A protein surface that mixes aromatic and aliphatic side chains with acidic and other polar groups poses a double problem: a binder must cover the nonpolar area while compensating the polar groups for the water they lose. The site considered here, on a bacterial DUF4440 domain-containing protein, was of this kind, and the binder was a nanobody. Every structure described, and every gain, loss or lack of change in binding, was a computational estimate rather than a measurement.

Target sequence: MTVQADLAAFFADYVEAFARRDPDRLSDLWEPVGLFPSPTGNFAMPRAAFRDHCVTLMEFYRQQGVVRPVGDLLSAEALFPDVAQARMAYRMLGEAGEIIATWEHVYILRRSDRWRISLTIADGEMAAWADKGVDL

Starting nanobody: QVKLEESGGGLVQAGRSLRLSCAASEHTKFVNNMGWFRQAPGKERESVAVISWRSGITSYADSVKGRFTISRDNAKKTLYLQMNSLKPEDTAVYYCAAEYPGGGQFSSWGQGTQVTVSS

Residues were numbered sequentially along each chain. Each variant carried two mutations in the binder's complementarity-determining regions (CDRs) and was compared with its parent, the best design so far, called the incumbent.

## Variant 1

Glycine 102 was mutated to alanine and phenylalanine 106 to glutamine, both in CDR3. Gly102 had grazed target Leu57, Ala122 and Glu125, while Phe106 had rested against target Phe43. The variant was predicted to lose much of its affinity. No reliable binding pose emerged, perhaps through crowding at 102 or loss of the aromatic pairing.

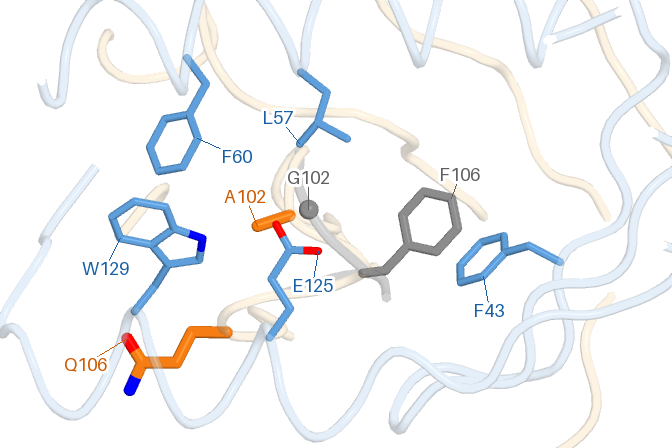
Glycine 102 to alanine and phenylalanine 106 to glutamine, with old side chains gray, new ones orange, and target residues, including Phe43 and Leu57, blue. Dashes in these pictures mark polar contacts in a single prediction; some don't hold up in repeat predictions, and the text doesn't count them.

## Variant 2

Phenylalanine 30 to methionine (CDR1) accompanied serine 52 to lysine (CDR2). Phe30 had contacted target Glu59, Phe60 and Gln63, and Ser52 had hydrogen-bonded to target Asp52. Modelled binding was severely impaired. The complex was too uncertain to interpret, although lysine may have been too long to replace serine's bond.

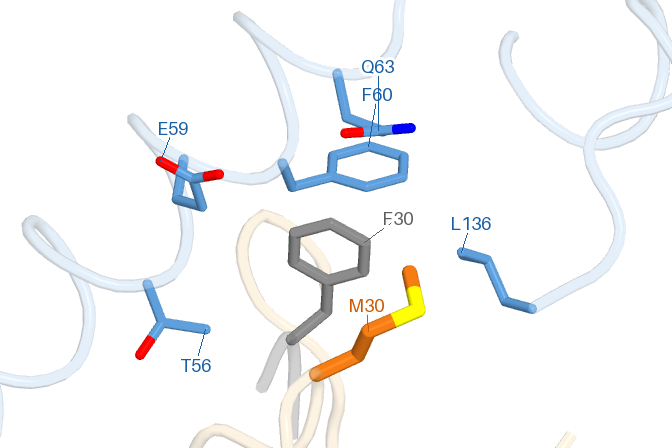
Phenylalanine 30 to methionine, superimposed on the incumbent's pose, near target Glu59, Phe60 and Gln63.

## Variant 3

The binder was changed by phenylalanine 30 to isoleucine, beside target Phe60, and serine 108 to threonine, where CDR3 had brushed target Leu136. A predicted impairment followed. Ile30 kept the ring's three partners, Thr108 made no stable contact, and binder Lys29 gained a salt bridge to target Asp135. Isoleucine possibly covered the same surface less fully.

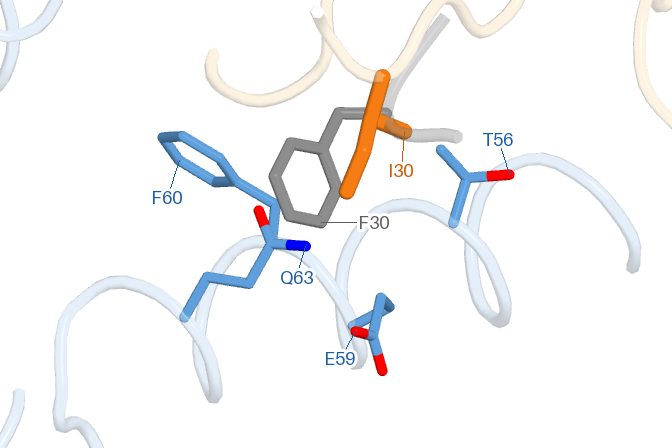
Phenylalanine 30 to isoleucine, with target Thr56, Glu59, Phe60 and Gln63.

## Variant 4

In CDR3, tyrosine 100 to histidine was paired with glycine 104 to valine. Tyr100 had lain against target Met126, Trp129 and Leu136; Gly104 had skimmed target Phe36, Phe43 and His53. The variant was expected to keep roughly the incumbent's affinity and was not retained. His100 lost Trp129, while Val104 engaged target Phe36, Met45 and His53, so the effects may have cancelled.

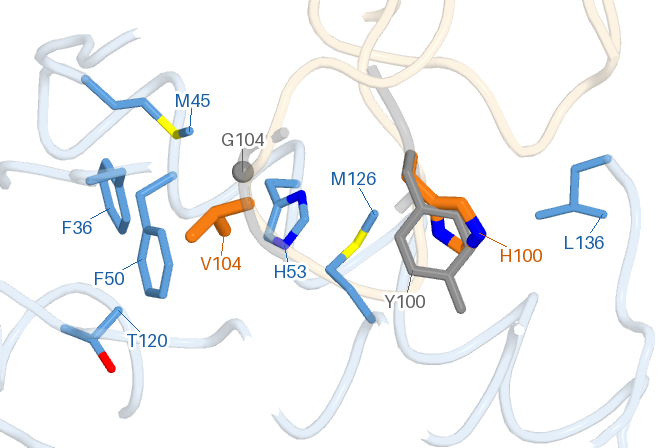
Tyrosine 100 to histidine and glycine 104 to valine, with target Phe36, Met45, His53 and Met126.

## Variant 5

Glutamate 99 to arginine came with serine 108 to tyrosine. In CDR3, Glu99 had lightly touched target Phe43, Met45 and His53, and Ser108 target Leu136. Computed binding was far weaker. No dependable pose was found; arginine may have suited those largely nonpolar neighbours poorly, or tyrosine lacked room.

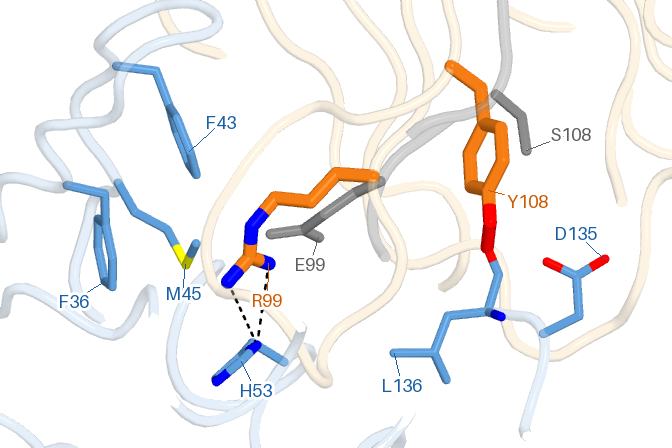
Glutamate 99 to arginine and serine 108 to tyrosine, with target Phe43, Met45, His53 and Leu136.

## Variant 6

The mutations were arginine 54 to leucine (CDR2) and proline 101 to threonine (CDR3). Arg54 had contacted target Asp52 and Val55 and hydrogen-bonded to target Thr56; Pro101 had met target Phe60. A large loss of predicted binding followed. The binder could not be placed confidently, conceivably for want of arginine's polar contacts or proline's rigidity.

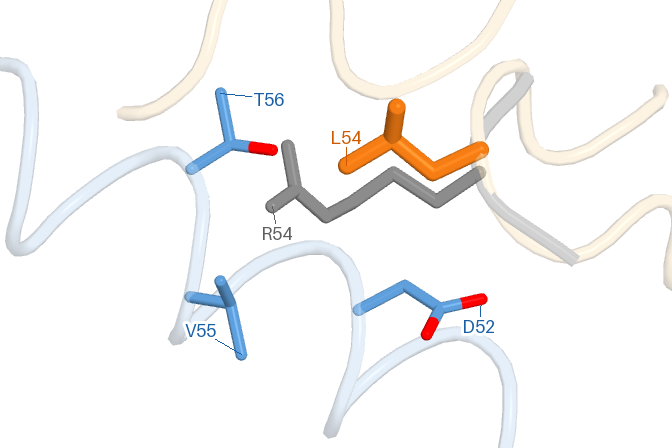
Arginine 54 to leucine, overlaid on the incumbent's pose, with target Asp52, Val55 and Thr56.

## Variant 7

Isoleucine 57, in CDR2 against target Ala48, was mutated to asparagine, and glycine 103, in CDR3 just reaching target Ala122, to phenylalanine. Affinity was predicted to fall sharply. No convincing complex resulted, and one plausible cause was a bulky ring where the loop had carried no side chain.

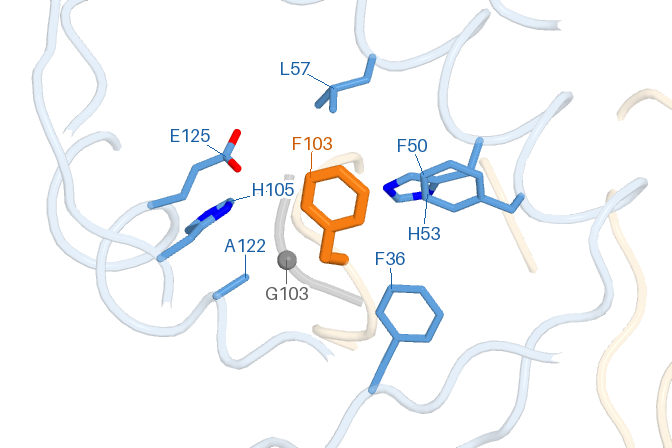
Glycine 103 to phenylalanine, with target Phe36, His53, Leu57 and Ala122.

## Variant 8

Asparagine 33 to arginine altered a CDR1 contact with target Phe43, and glycine 102 to aspartate a marginal one with target Leu57, Ala122 and Glu125. Modelled binding was greatly impaired. The pose was unresolved, though an acid near Glu125 might have been repelled.

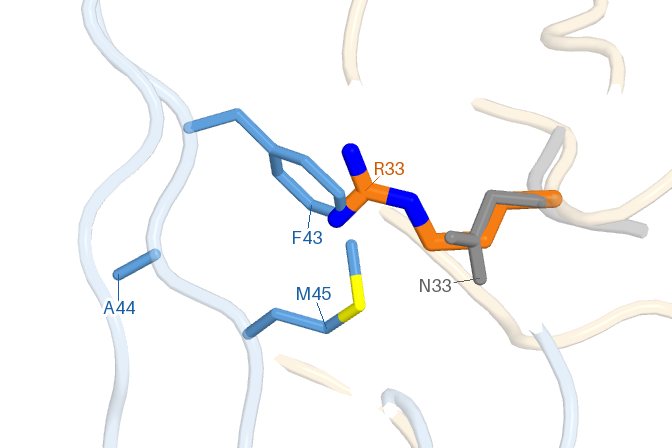
Asparagine 33 to arginine, superimposed on the incumbent's pose, with target Phe43, Ala44 and Met45.

## Variant 9

Phenylalanine 30 to proline and tyrosine 100 to isoleucine replaced the rings facing target Phe60 and Trp129, respectively. The computed result was weaker binding. Pro30 only grazed target Thr56 and Gln63, and Ile100 retained only target Leu136, suggesting that too much packing had been surrendered.

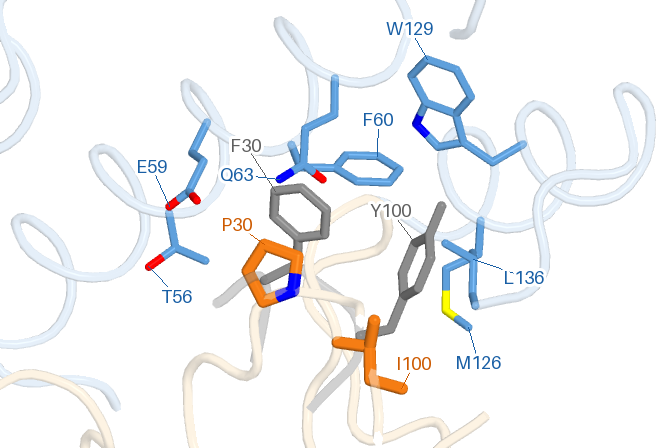
Phenylalanine 30 to proline and tyrosine 100 to isoleucine, with target Phe60, Gln63, Trp129 and Leu136.

## Variant 10

Proline 101, against target Phe60, was mutated to leucine, and glycine 104, near target Phe36, Phe43 and His53, to alanine. The variant was expected to lose affinity. Yet Leu101 added target Met126, Trp129 and Leu136, and Ala104 settled against Phe36, although binder Tyr100 lost Trp129. The contacts did not readily explain the decline; proline may have supported the loop's shape.

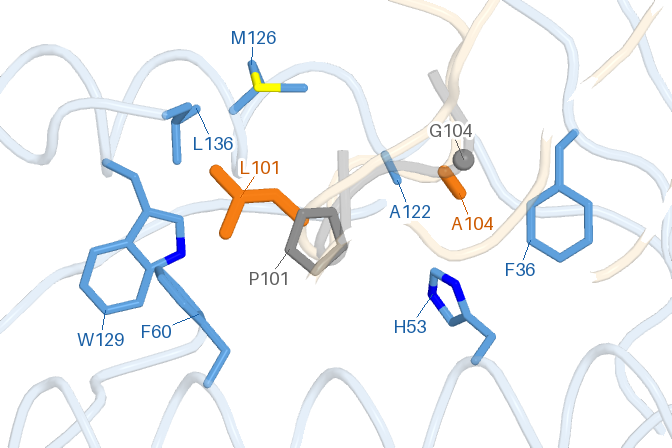
Proline 101 to leucine and glycine 104 to alanine, with target Phe36, Phe60, Met126 and Trp129.

## Variant 11

Asparagine 32 to glycine (CDR1) was combined with serine 59 to proline (CDR2). Asn32 had contacted target Asp52 and Thr56, while Ser59 had scarcely reached target Ala44. Predicted binding was much poorer. No trustworthy pose remained, and either mutation could have disturbed the backbone.

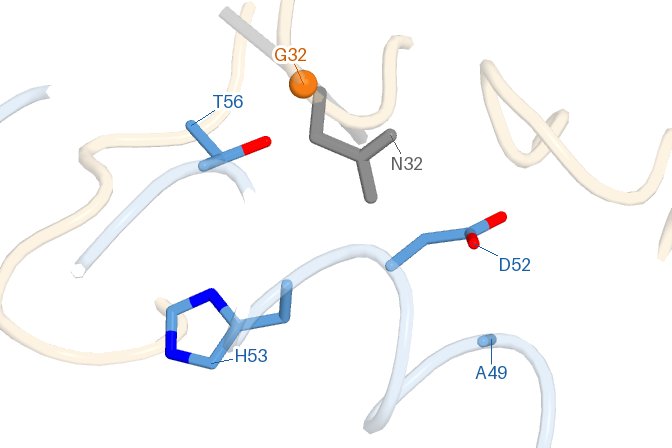
Asparagine 32 to glycine, with target Ala49, Asp52, His53 and Thr56.

## Variant 12

The binder was changed by asparagine 32 to serine, beside target Asp52 and Thr56, and glutamate 99 to leucine, at the loose contact with target Phe43, Met45 and His53. A large predicted enhancement followed, and this variant replaced the starting design as incumbent.

Leu99 packed against all three of those residues, while Ser32 hydrogen-bonded to His53 and still touched Thr56. Target Phe43 exchanged its contacts with binder Asn33 and Val50 for one with framework Ser47. Leucine probably covered nonpolar surface without the cost of burying a charge, although the two contributions could not be separated.

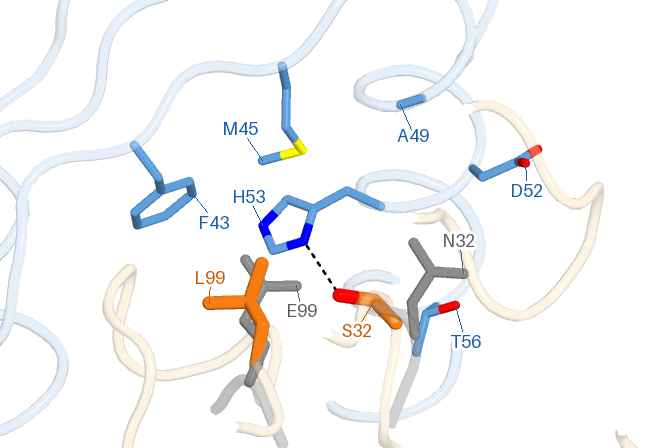
Asparagine 32 to serine and glutamate 99 to leucine, with target Phe43, Met45, His53 and Thr56.

## Variant 13

On this background, phenylalanine 30 was mutated to tryptophan and tyrosine 100 to leucine. Phe30 had contacted target Glu59, Phe60 and Gln63, whereas Tyr100 by now lay against only target Leu136. The variant was predicted to gain affinity, and both mutations were carried forward.

Trp30 kept the three partners and also reached Leu136, which Leu100 still touched and binder Pro101 now joined. Binder Lys29 gained a hydrogen bond to Gln63. Fuller enclosure of Leu136 was a likely reason, to which either mutation could have contributed.

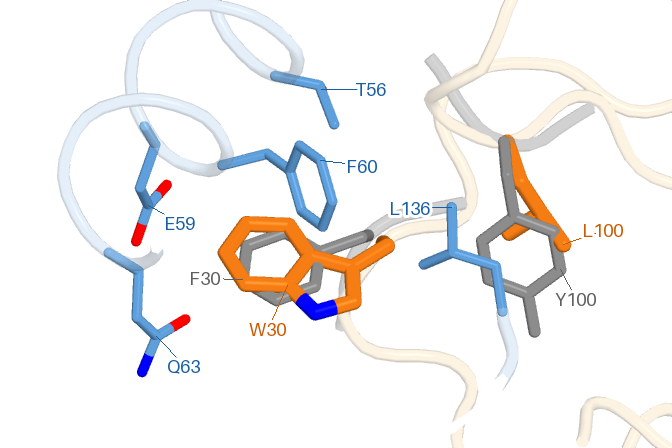
Phenylalanine 30 to tryptophan and tyrosine 100 to leucine, with target Glu59, Phe60, Gln63 and Leu136.

## Variant 14

Tryptophan 30 to phenylalanine was paired with asparagine 33 to tyrosine. Trp30 had spanned target Phe60 and Leu136; Asn33 had brushed target Met45, Ala49 and His53. Computed binding was severely impaired. Phe30 lost Leu136, and although Tyr33 contacted target Phe43, Met45 and Ala49, binder Lys29 and Ser32 lost target Gln63 and Thr56, respectively. The redistributed bulk may have displaced CDR1.

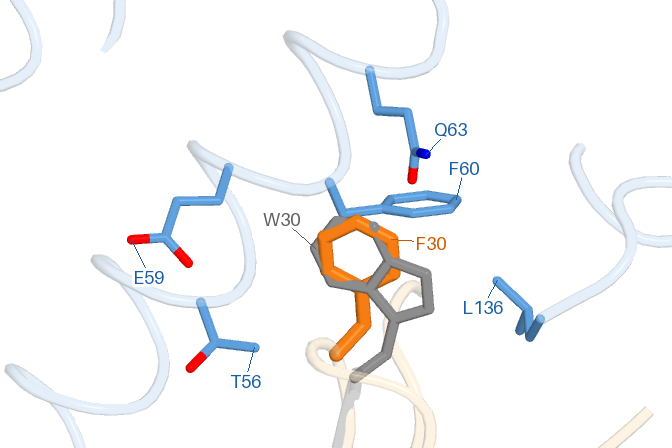
Tryptophan 30 to phenylalanine, with target Glu59, Phe60, Gln63 and Leu136.

## Variant 15

Serine 32 to lysine and serine 55 to isoleucine (CDR2) replaced residues hydrogen-bonded to target His53 and Asp52, respectively. Predicted binding fell steeply. Lys32 retained only target Thr56, and Ile55 grazed target Ala48. Losing both bonds apparently outweighed a new salt bridge from binder Arg54 to Asp52.

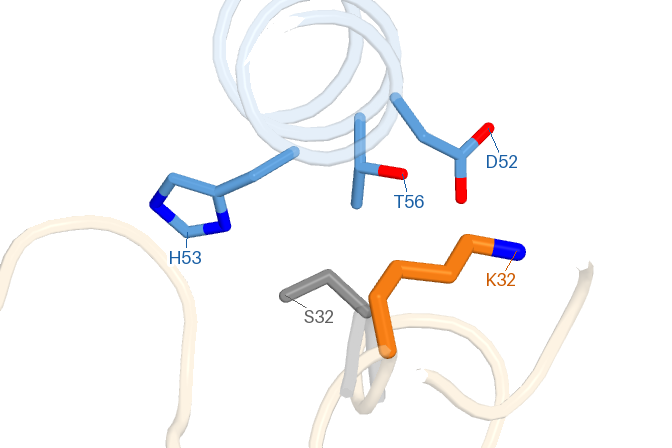
Serine 32 to lysine, with target Asp52, His53 and Thr56.

## Variant 16

Serine 55, bonded to target Asp52, was mutated to lysine, and leucine 100, against target Leu136, to phenylalanine. Affinity was expected to stay about the same, and the incumbent stood. Lys55 made a backbone hydrogen bond with Asp52 but approached the like charge of target Arg51. Phe100 added target Phe60 and Trp129, while binder Pro101 lost Phe60 and Leu136, suggesting that packing was merely redistributed.

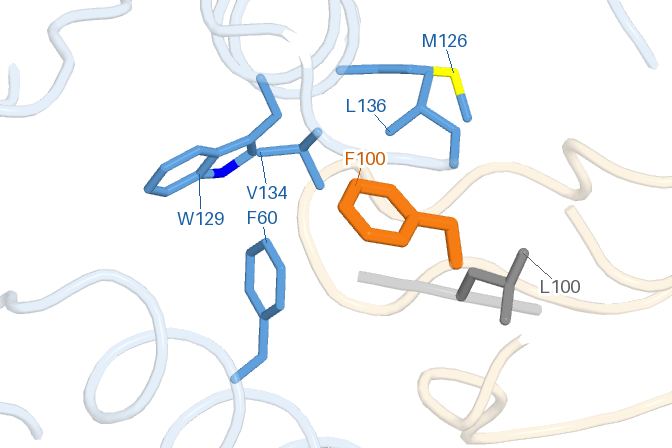
Leucine 100 to phenylalanine, with target Phe60, Met126, Trp129 and Leu136.

## What the predictions favored

The best design was variant 13, which carried Trp30, Ser32, Leu99 and Leu100 and was predicted to bind far better than the starting nanobody.

Final sequence: QVKLEESGGGLVQAGRSLRLSCAASEHTKWVSNMGWFRQAPGKERESVAVISWRSGITSYADSVKGRFTISRDNAKKTLYLQMNSLKPEDTAVYYCAALLPGGGQFSSWGQGTQVTVSS

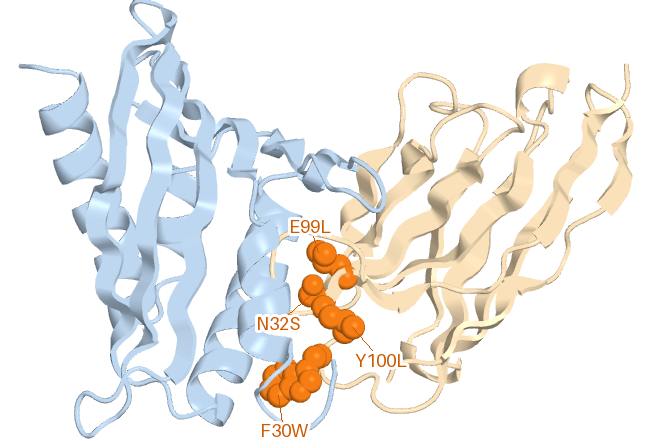
The final complex, with the target pale blue, the binder pale orange and the mutated side chains as orange spheres.

The predictions favored nonpolar cover in two places: leucine at binder position 99, alongside Phe106, against target Phe43; and a large aromatic at 30, alongside Pro101, against target Phe60 and Leu136. They also favored small hydrogen-bonding side chains, with binder Ser32 facing target His53, and Ser52 and Ser55 facing target Asp52. Position 100 appeared more permissive, and 55 accepted lysine in a variant that preserved a bond to Asp52.

Charge at binder position 99, bulky replacements at 32, 33 or 52, and substitution of Pro101, Gly102 or Gly103 appeared best avoided, although paired mutations left each assignment tentative. Additional contacts alone did not ensure stronger predicted binding; the preferred designs extended nonpolar packing while satisfying the target's Asp52 and His53.